# Mutating an antibody Fv against bacterial ferredoxin

Target, bacterial ferredoxin: MSKYKITIDKNRCVGSTLCMMEAPDIFALDEEHQARVDNPDSDDDEGILAAAHACPMNAIFIEEIATGKRIWPRA

Starting Fv, numbered sequentially along each chain: VH: EVQLVESGGGLVQPGGSLRLSCAASGFTVSKDVMHWVRQAPGKGLEWVGALFVKGELIYNSNLKSRFTISRDTSKNTVYLQMNSLRAEDTAVYYCARQVGRYYQFGRFYWGQGTLVTVSS VL: DIQMTQSPSSLSASVGDRVTITCRASESVVYLLSWYQQKPGKAPKLLIYNTDNLQSGVPSRFSGSGSGTDFTLTISSLQPEDFATYYCKQDLRPPYTFGQGTKVEIK

Here is the predicted structure of the unmutated complex.
């Protein structure tokens, strides 16, 4: 069970593929060559955070499910 | 020790087909992003395409219609299938491993290349 | 596609010289820019990744700088083994594109 909710801001994403490199079991490209979440229930919390931090456009938003707190990008 | 060994290059006539192999050792090809890059004699480097960990394929749109990348994980090998070859496809073809984890992006580890010559 | 333009296309320098090579991207690549060295008959060798990170085993006379669209590779004191062709590569997004190369020759 994932403790994070993952959201992709398609206005920011440039298709860098870095999220797919950091967390290949979770992120993929959609037909527009932008990031898509394929495994939202993954328990790879380290991979999820690494992918979000690696995105050069800060397009990956991470919210802690239990609290609703945004973890990334920083407010 | 990490090694990438390309093979399958040679002389082929225009319109012909050729399959290049990239045999890997020291790592598992399905756990990293694998690329093909080519270099025509005396020219610069041109990215051909990549095969991502979960099987996603991205090609240089200028080349994609004639080339196909695949892998066989049981042989730890990546392939480049080239069809309808033309003289301008003459190049050294390199496979490259990209380790993209822990903010180490852009780090390609290259094989020694295999020469493809397309000539009548 | 992101176009990468290197300057100069070639240069002649003496051992001990400071050499500077520039790379300009047609749009921002943020910091996702790598530099490679290639000697005749050999595969490219990674020198620098993420703008300014020196690859393990690369001499400290090599350094990188820049951001956005403008990047620089510097060799602080040119050595005989540094005569080669140098390429930048943008790593932001596919298709990954290389500069046309800069040939560094002995004067």
């Amino acid at each position: 069970m994932s403790k994070y909710k993952i959201t992709i801001d398609k206005n920011r994403c440039v298709g860098s593929t870095l999220c797919m490199m950091e967390a290949p079991d979770i992120f993929a490209l959609d037909e527009e060559h932008q990031a898509r979440v394929d495994n939202p229930d993954s328990d790879d919390d380290e991979g999820i955070l690494a992918a979000a931090h690696a995105c050069p456009m800060n397009a990956i938003f991470i919210e802690e499910i239990a609290t609703g707190k945004r973890i990334w990008p920083r407010a | 020790e990490v090694q990438l060994v390309e093979s399958g290059g040679g002389l082929v006539q225009p319109g012909g087909s050729l399959r290049l192999s990239c045999a890997a050792s020291g790592f598992t090809v399905s756990k990293d992003v694998m690329h093909w890059v080519r270099q025509a004699p005396g020219k610069g480097l041109e990215w051909v395409g990549a095969l991502f960990v979960k099987g996603e394929l991205i090609y240089n749109s200028n080349l994609k219609s004639r080339f196909t990348i695949s892998r066989d994980t049981s042989k730890n090998t990546v392939y480049l299938q080239m069809n309808s070859l033309r003289a301008e496809d003459t190049a050294v073809y390199y496979c490259a491993r990209q380790v993209g984890r822990y903010y180490q992006f852009g780090r390609f580890y290259w094989g020694q290349g295999t020469l493809v010559t397309v000539s009548s | 596609d992101i176009q990468m333009t290197q300057s100069p296309s070639s240069l002649s320098a003496s051992v001990g010289d400071r050499v500077t090579i520039t790379c300009r991207a047609s749009e921002s690549v943020v910091y996702l820019l790598s530099w490679y060295q290639q000697k005749p008959g050999k595969a490219p060798k990674l020198l620098i990744y993420n703008t300014d990170n020196l690859q393990s085993g690369v001499p400290s006379r090599f350094s990188g700088s820049g951001s956005g669209t403008d990047f620089t590779l510097t060799i602080s004191s040119l050595q005989p083994e540094d005569f080669a062709t140098y390429y930048c590569k943008q790593d932001l997004r596919p298709p990954y594109t290389f500069g046309q190369g800069t040939k560094v020759e002995i004067k």

Every structure and binding effect here is computed rather than measured.

## Step 1: heavy K54G and F105Y, light R93S

Problem. Heavy K54 touches target P24 and salt-bridges D25, heavy F105 contacts target L18, M21, E22 and A54, and light R93 grazes target V14–S16. Do these mutations hurt predicted binding?

Solution. Yes, badly, so the start remains the reference. No reliable pose emerges, though losing the salt bridge may contribute.

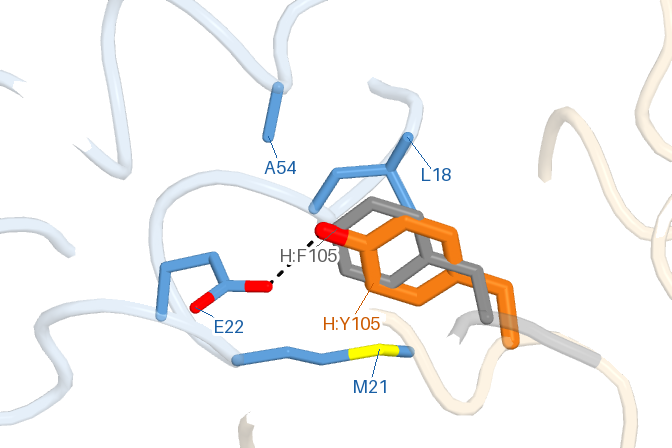
Heavy F105Y near target L18, M21, E22 and A54, with the old side chain gray, the new orange and the target blue. These views use one predicted model apiece and draw its polar contacts as dashes; the description keeps to bonds found in a majority of the models.

## Step 2: heavy G100A, light R93K and P94Y

Problem. Heavy G100 grazes target M21 and E22, light R93 skims target V14–S16, and light P94 rests on target T17. Is modelled binding impaired?

Solution. Not at all; it is enhanced, and this becomes the reference. Heavy A100 and V33 meet target M21, light K93 meets target V14, and light Y94 replaces light Y96 in hydrogen-bonding target T17. Added packing plausibly outweighs heavy R101's lost hydrogen bond to target E22.

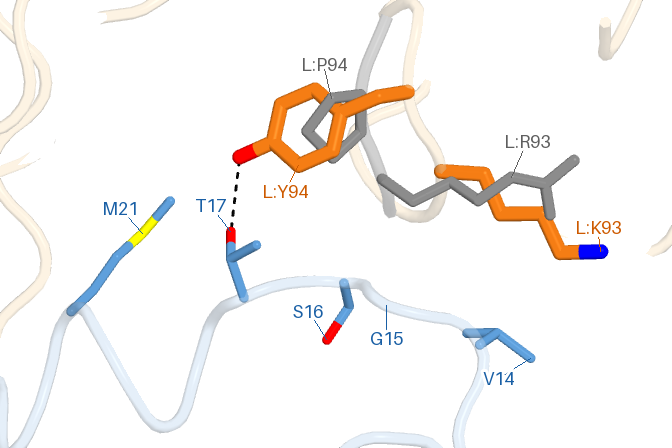
Light P94Y and R93K near target V14–T17.

## Step 3: heavy V53T and Y102F, light Y94E

Problem. Heavy V53 touches target P24, heavy Y102's backbone hydrogen-bonds target E22, and light Y94 hydrogen-bonds target T17. Would you expect these mutations to help engagement?

Solution. No, they are predicted to hinder it greatly and are dropped. The pose is uncertain, but glutamate may poorly replace a ring against target T17.

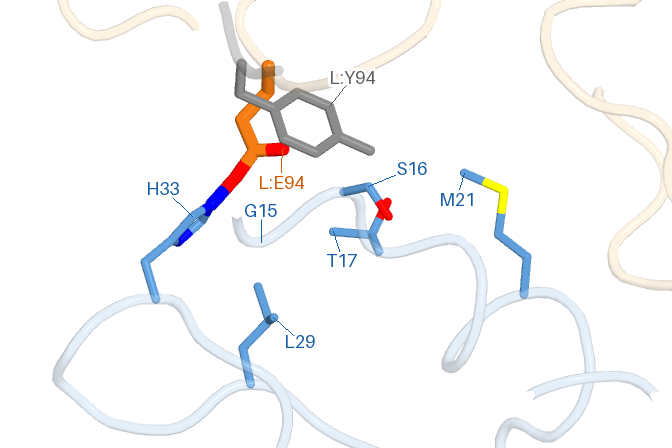
Light Y94E near target T17 and M21.

## Step 4: heavy I58M and Y102W, light L92A

Problem. Heavy I58 contacts target L29, heavy Y102's backbone bonds to target E22, and light L92 lies against target V14 and P56. Is this a gain or a loss?

Solution. A large predicted loss, leaving the reference unchanged. No dependable structure results; alanine may be too short to span target V14 and P56.

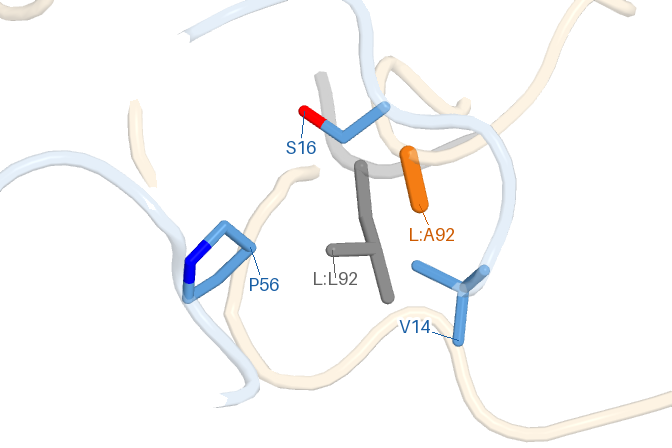
Light L92A near target V14, S16 and P56.

## Step 5: heavy Y102R and F105L, light L92M

Problem. Heavy Y102 bonds to target E22, heavy F105 covers target L18, M21, E22 and A54, and light L92 touches target V14 and P56. Do these mutations compromise binding?

Solution. Yes, severely in the prediction, and they are discarded. Light M92 adds target M57, but heavy R102 loses the backbone bond, heavy L105 keeps only target L18 and M21, and heavy Y103 leaves target H53 and A54. CDR-H3 seems to lose its seating.

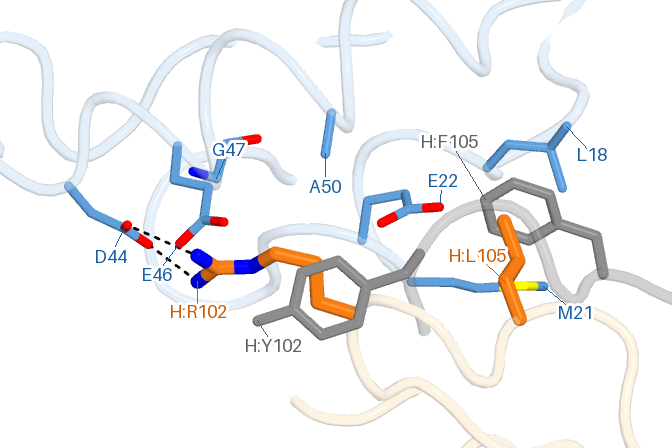
Heavy F105L and Y102R near target L18, M21, E22 and A50, with the old binder laid onto the new pose.

## Step 6: heavy A100Y and Y103F, light K93M

Problem. Heavy A100 touches target M21, heavy Y103 contacts target E22, H53 and A54, and light K93 meets target V14. Before ordering this variant, should we expect binding to suffer?

Solution. Yes, predicted binding suffers greatly, and the reference stands. The Fv cannot be placed reliably; tyrosine may overcrowd the space alanine fills.

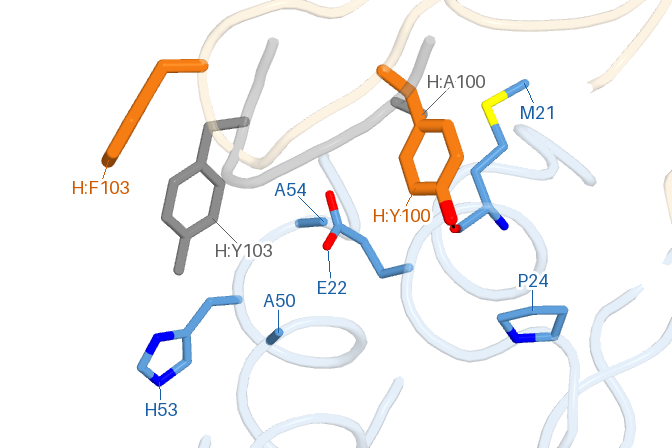
Heavy Y103F and A100Y near target M21, E22, H53 and A54.

## Step 7: heavy R101Y, light K93L

Problem. Heavy R101 only brushes target E22, while light K93 rests against target V14. Is binding impaired?

Solution. Yes, modelled binding is strongly impaired, so neither stays. Light L93 retains target V14, but heavy Y101 finds no lasting contact. Heavy A100 and F105 both lose target M21, and the latter also E22, suggesting a shifted CDR-H3.

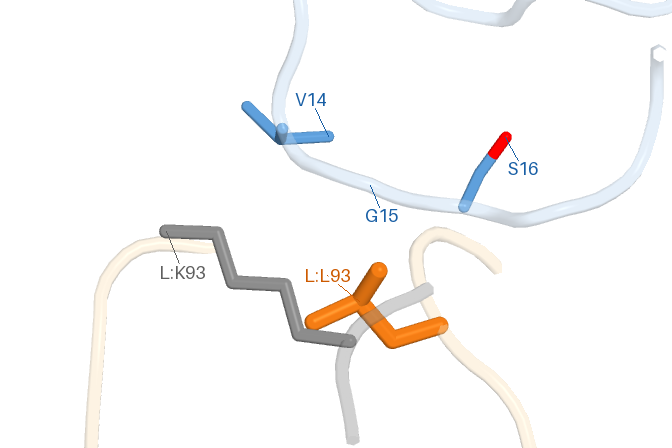
Light K93L near target V14–S16.

## Step 8: heavy R101Y and F105I, light L92Y

Problem. Heavy R101 grazes target E22, heavy F105 covers the helical patch around target L18, and light L92 contacts target V14 and P56. Should these mutations help engagement?

Solution. No, computed engagement is far poorer, and the reference holds. Without a trustworthy pose, misfit at the two packing sites is only a guess.

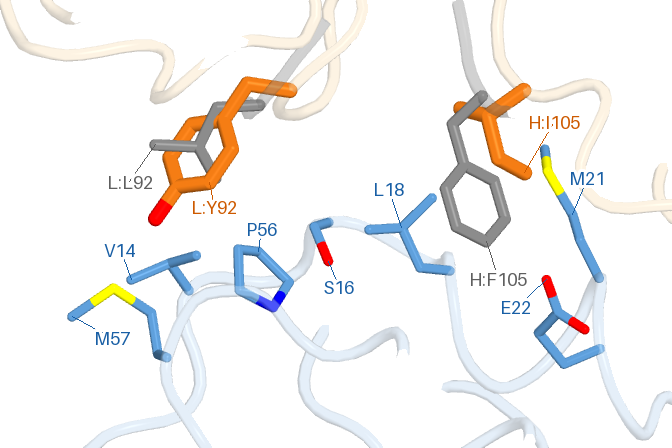
Heavy F105I and light L92Y near target V14, L18, M21 and P56.

## Step 9: heavy E56F and R101K, light Y94M

Problem. Heavy E56 touches target M20, heavy R101 skims target E22, and light Y94 hydrogen-bonds target T17. Gain or loss?

Solution. A large predicted loss, so nothing carries forward. Heavy F56 keeps target M20 and heavy K101 meets target E22, but light M94 hardly reaches target T17, and neighbouring contacts with target V14 and L29 disappear. Losing tyrosine's ring and hydroxyl probably contributes.

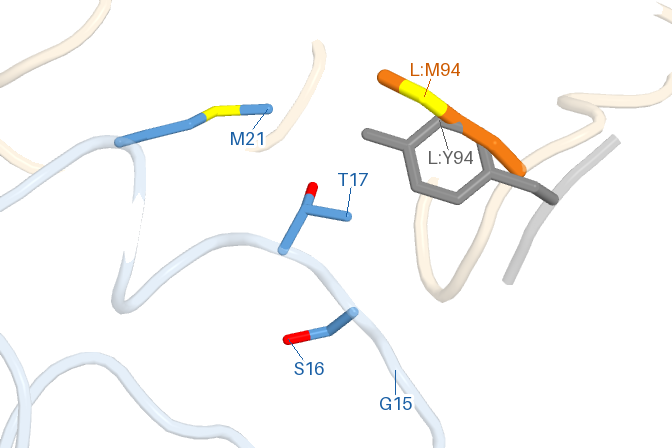
Light Y94M near target T17 and M21.

## Step 10: heavy I58L and Y102G

Problem. Heavy I58 touches target L29, and heavy Y102 holds target E22 through its backbone. Decide whether these mutations compromise binding.

Solution. They do not; they strengthen predicted binding and join the reference. Heavy L58 reaches target H33 as well as L29, and heavy G102 keeps the bond, which needs no side chain. Heavy R101 gains a backbone bond to target M21, although heavy A100 and F105 lose some packing. Leucine's shape or glycine's flexibility could be responsible.

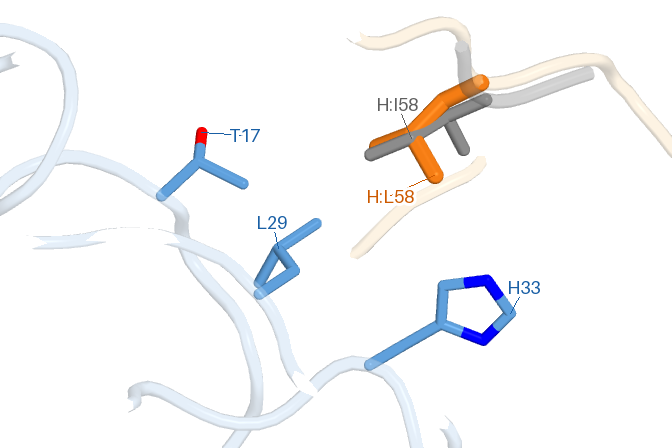
Heavy I58L near target T17, L29 and H33.

## Step 11: heavy Y103G and F105H, light D91Y

Problem. Heavy Y103 bonds to target E22 and touches A50, H53 and A54. Heavy F105 now contacts only target L18, and light D91 has no steady target partner. Do these mutations hurt binding?

Solution. No, they are actually predicted to help, giving a new reference. Heavy H105 contacts target L18, M21 and E22 and hydrogen-bonds that glutamate. Heavy G103 keeps its backbone bond, and heavy A100 regains target M21. A polar ring may suit this partly hydrophobic, partly acidic patch, though no mutation is isolated.

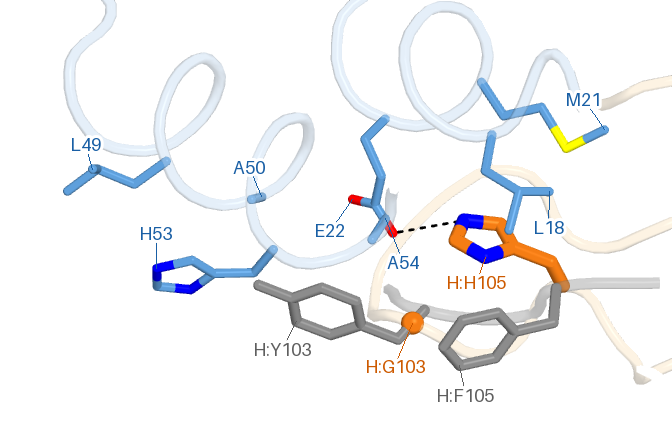
Heavy F105H and Y103G near target L18, M21, E22 and H53.

## Step 12: heavy V53A, light L92A and Y96K

Problem. Heavy V53 touches target P24, light L92 contacts target V14 and P56, and light Y96 grazes target M21. Is binding impaired?

Solution. Yes, greatly in the model, and the reference remains. Heavy A53 loses target P24, light A92 merely skims target V14–S16, and light K96 brushes target S16. The alanines probably leave hydrophobic surface uncovered.

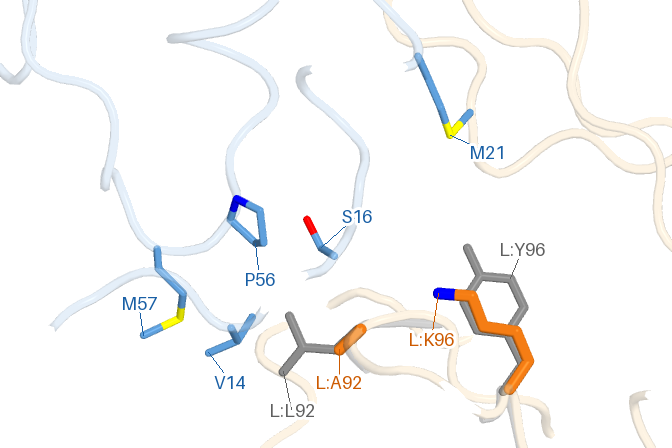
Light L92A and Y96K near target V14, S16, M21 and P56.

## Step 13: heavy R101F, light L92F

Problem. Heavy R101 lightly touches target M21, E22 and P24, while light L92 sits against target V14 and P56. Would you expect aromatic rings here to help?

Solution. No, they are expected to hinder engagement sharply and are dropped. No credible pose shows why, though phenylalanine may be too bulky for leucine's site.

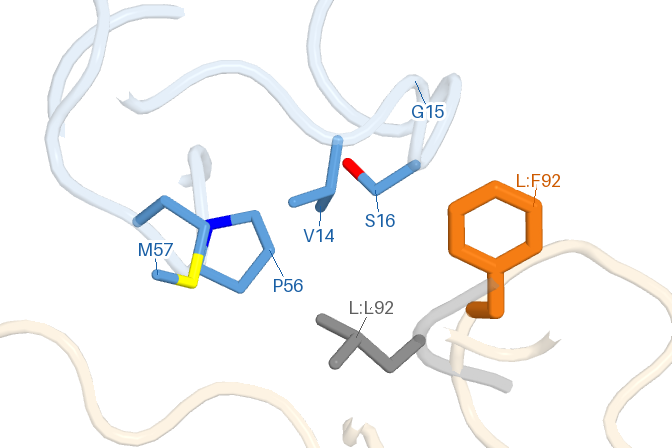
Light L92F near target V14, P56 and M57.

## Step 14: heavy A100M, light V30L

Problem. Heavy A100 contacts target M21, and light V30 grazes target P56 and M57. Are longer side chains a gain or a loss?

Solution. A predicted loss, so neither is kept. Heavy M100 adds target P24 and light L30 settles against target P56, so the contacts do not explain the result.

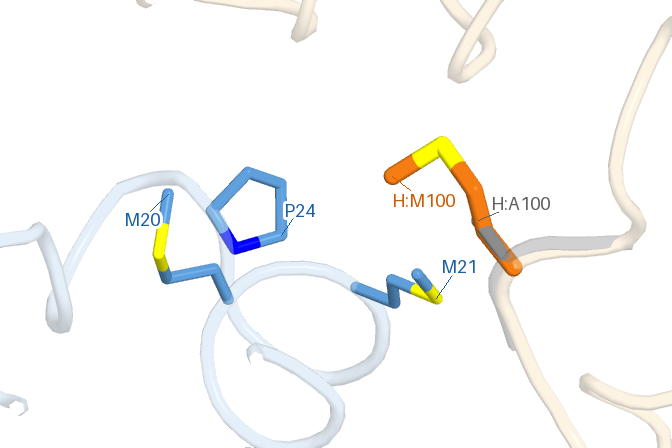
Heavy A100M near target M20, M21 and P24.

## Step 15: light V30S and L92D

Problem. Light V30 skims target P56 and M57, and light L92 covers target V14 and P56. Say whether these mutations compromise binding.

Solution. Yes, predicted binding is badly compromised, and the reference stays. The pose is unresolved, but a charge against this nonpolar patch is probably costly.

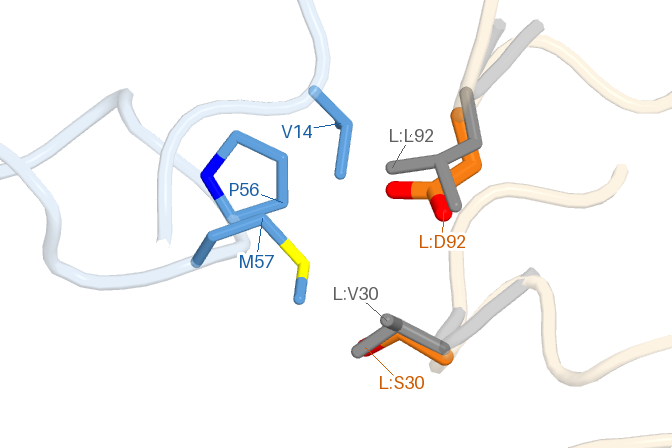
Light L92D and V30S near target V14, P56 and M57, with the variant laid onto the earlier design's pose.

## Step 16: heavy G103L, light Y94P and Y96T

Problem. Heavy G103's backbone bonds to target E22, light Y94 hydrogen-bonds target T17, and light Y96 brushes target M21. Does this variant hurt binding?

Solution. Yes, computed binding suffers, and it is set aside. Heavy L103 adds target A54, but light T96 makes no steady contact and light K93 loses target V14. Light P94 touches target T17 without the hydrogen bond, a likely part of the cost.

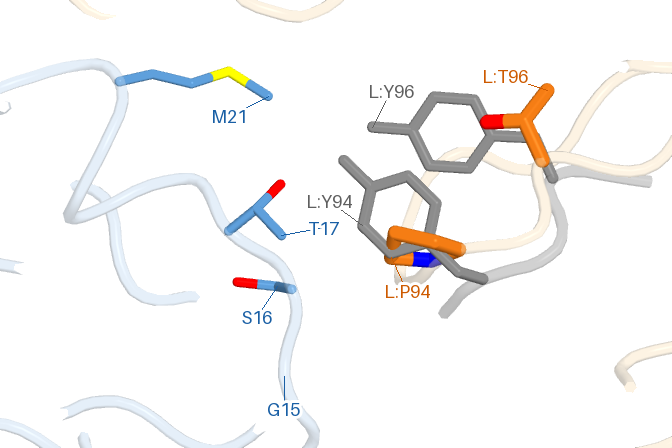
Light Y94P and Y96T near target T17 and M21.

## Step 17: heavy G102A, light L92T

Problem. Heavy G102's backbone bonds to target E22, and light L92 contacts target V14 and P56. Is binding impaired?

Solution. Yes, predicted binding is impaired, and the reference holds. Heavy A102 keeps the bond, but light T92 only grazes its site and light K93 loses target V14. Threonine may be too small and polar here.

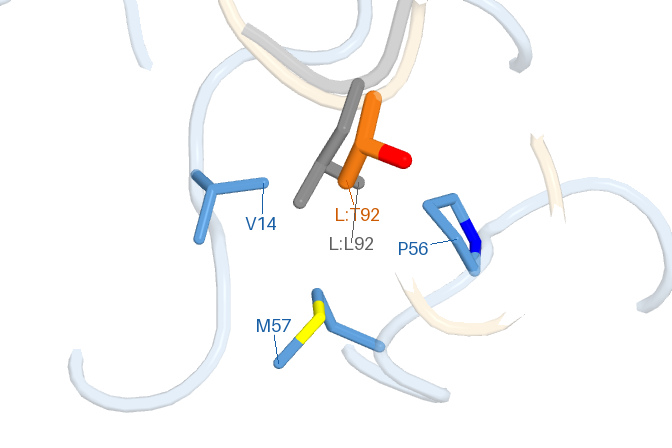
Light L92T near target V14, P56 and M57.

## Step 18: heavy H105Y, light Y91D

Problem. Heavy H105 contacts target L18 and M21 and hydrogen-bonds E22, while light Y91 has no stable target contact. Would you expect these mutations to help?

Solution. No, modelled engagement weakens, and neither is kept. Heavy Y105 retains those contacts and adds target A54, light D91 still makes none, and heavy F52 loses target M21. The larger ring may disturb nearby packing, or light Y91 may matter indirectly.

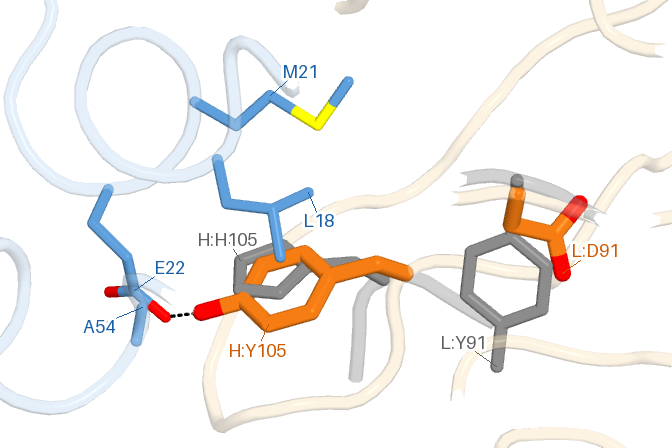
Heavy H105Y and light Y91D, shown with target L18, M21, E22 and A54.

## The resulting design and what the target wants

The best design comes from step 11 and is predicted to bind far better than the start. It carries heavy I58L, G100A, Y102G, Y103G and F105H, with light D91Y, R93K and P94Y.

Its sequence: VH: EVQLVESGGGLVQPGGSLRLSCAASGFTVSKDVMHWVRQAPGKGLEWVGALFVKGELLYNSNLKSRFTISRDTSKNTVYLQMNSLRAEDTAVYYCARQVARGGQHGRFYWGQGTLVTVSS VL: DIQMTQSPSSLSASVGDRVTITCRASESVVYLLSWYQQKPGKAPKLLIYNTDNLQSGVPSRFSGSGSGTDFTLTISSLQPEDFATYYCKQYLKYPYTFGQGTKVEIK

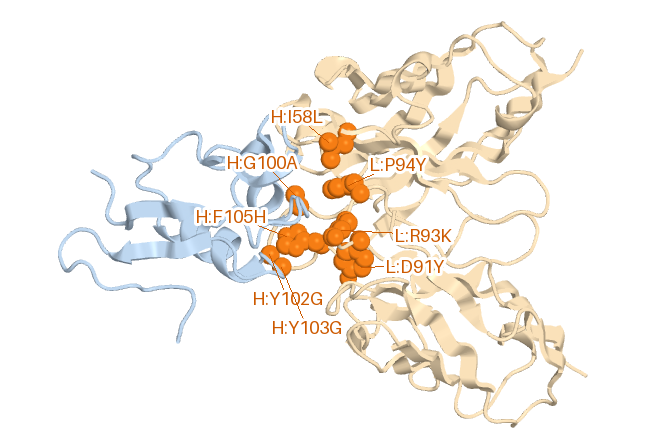
The final complex, with the target pale blue, the binder pale orange and side chains that differ from the start as orange spheres.

Because mutations come in groups, preferences at single positions are inferred. In the heavy chain, the predictions favor a compact CDR-H3: small A100 against target M21, G102 and G103 offering backbone bonds to target E22, and the polar ring of H105 against target L18, M21 and E22. They also favor leucine at heavy 58, beside target L29 and H33. Every improvement retains aromatic heavy F52 over target T17, M20 and M21, heavy V53 on target P24, and positively charged heavy K54 opposite target D25.

In the light chain, the predictions favor L92 on target V14 and P56, K93 beside target V14, and Y94 giving target T17 both packing and a hydrogen bond.

They argue against replacing light L92, since every variant doing so fares worse, whether the substitute is smaller, larger or polar. The same holds for variants that replace light Y94 or heavy R101, or enlarge heavy A100. Extra contacts alone do not ensure better predicted binding.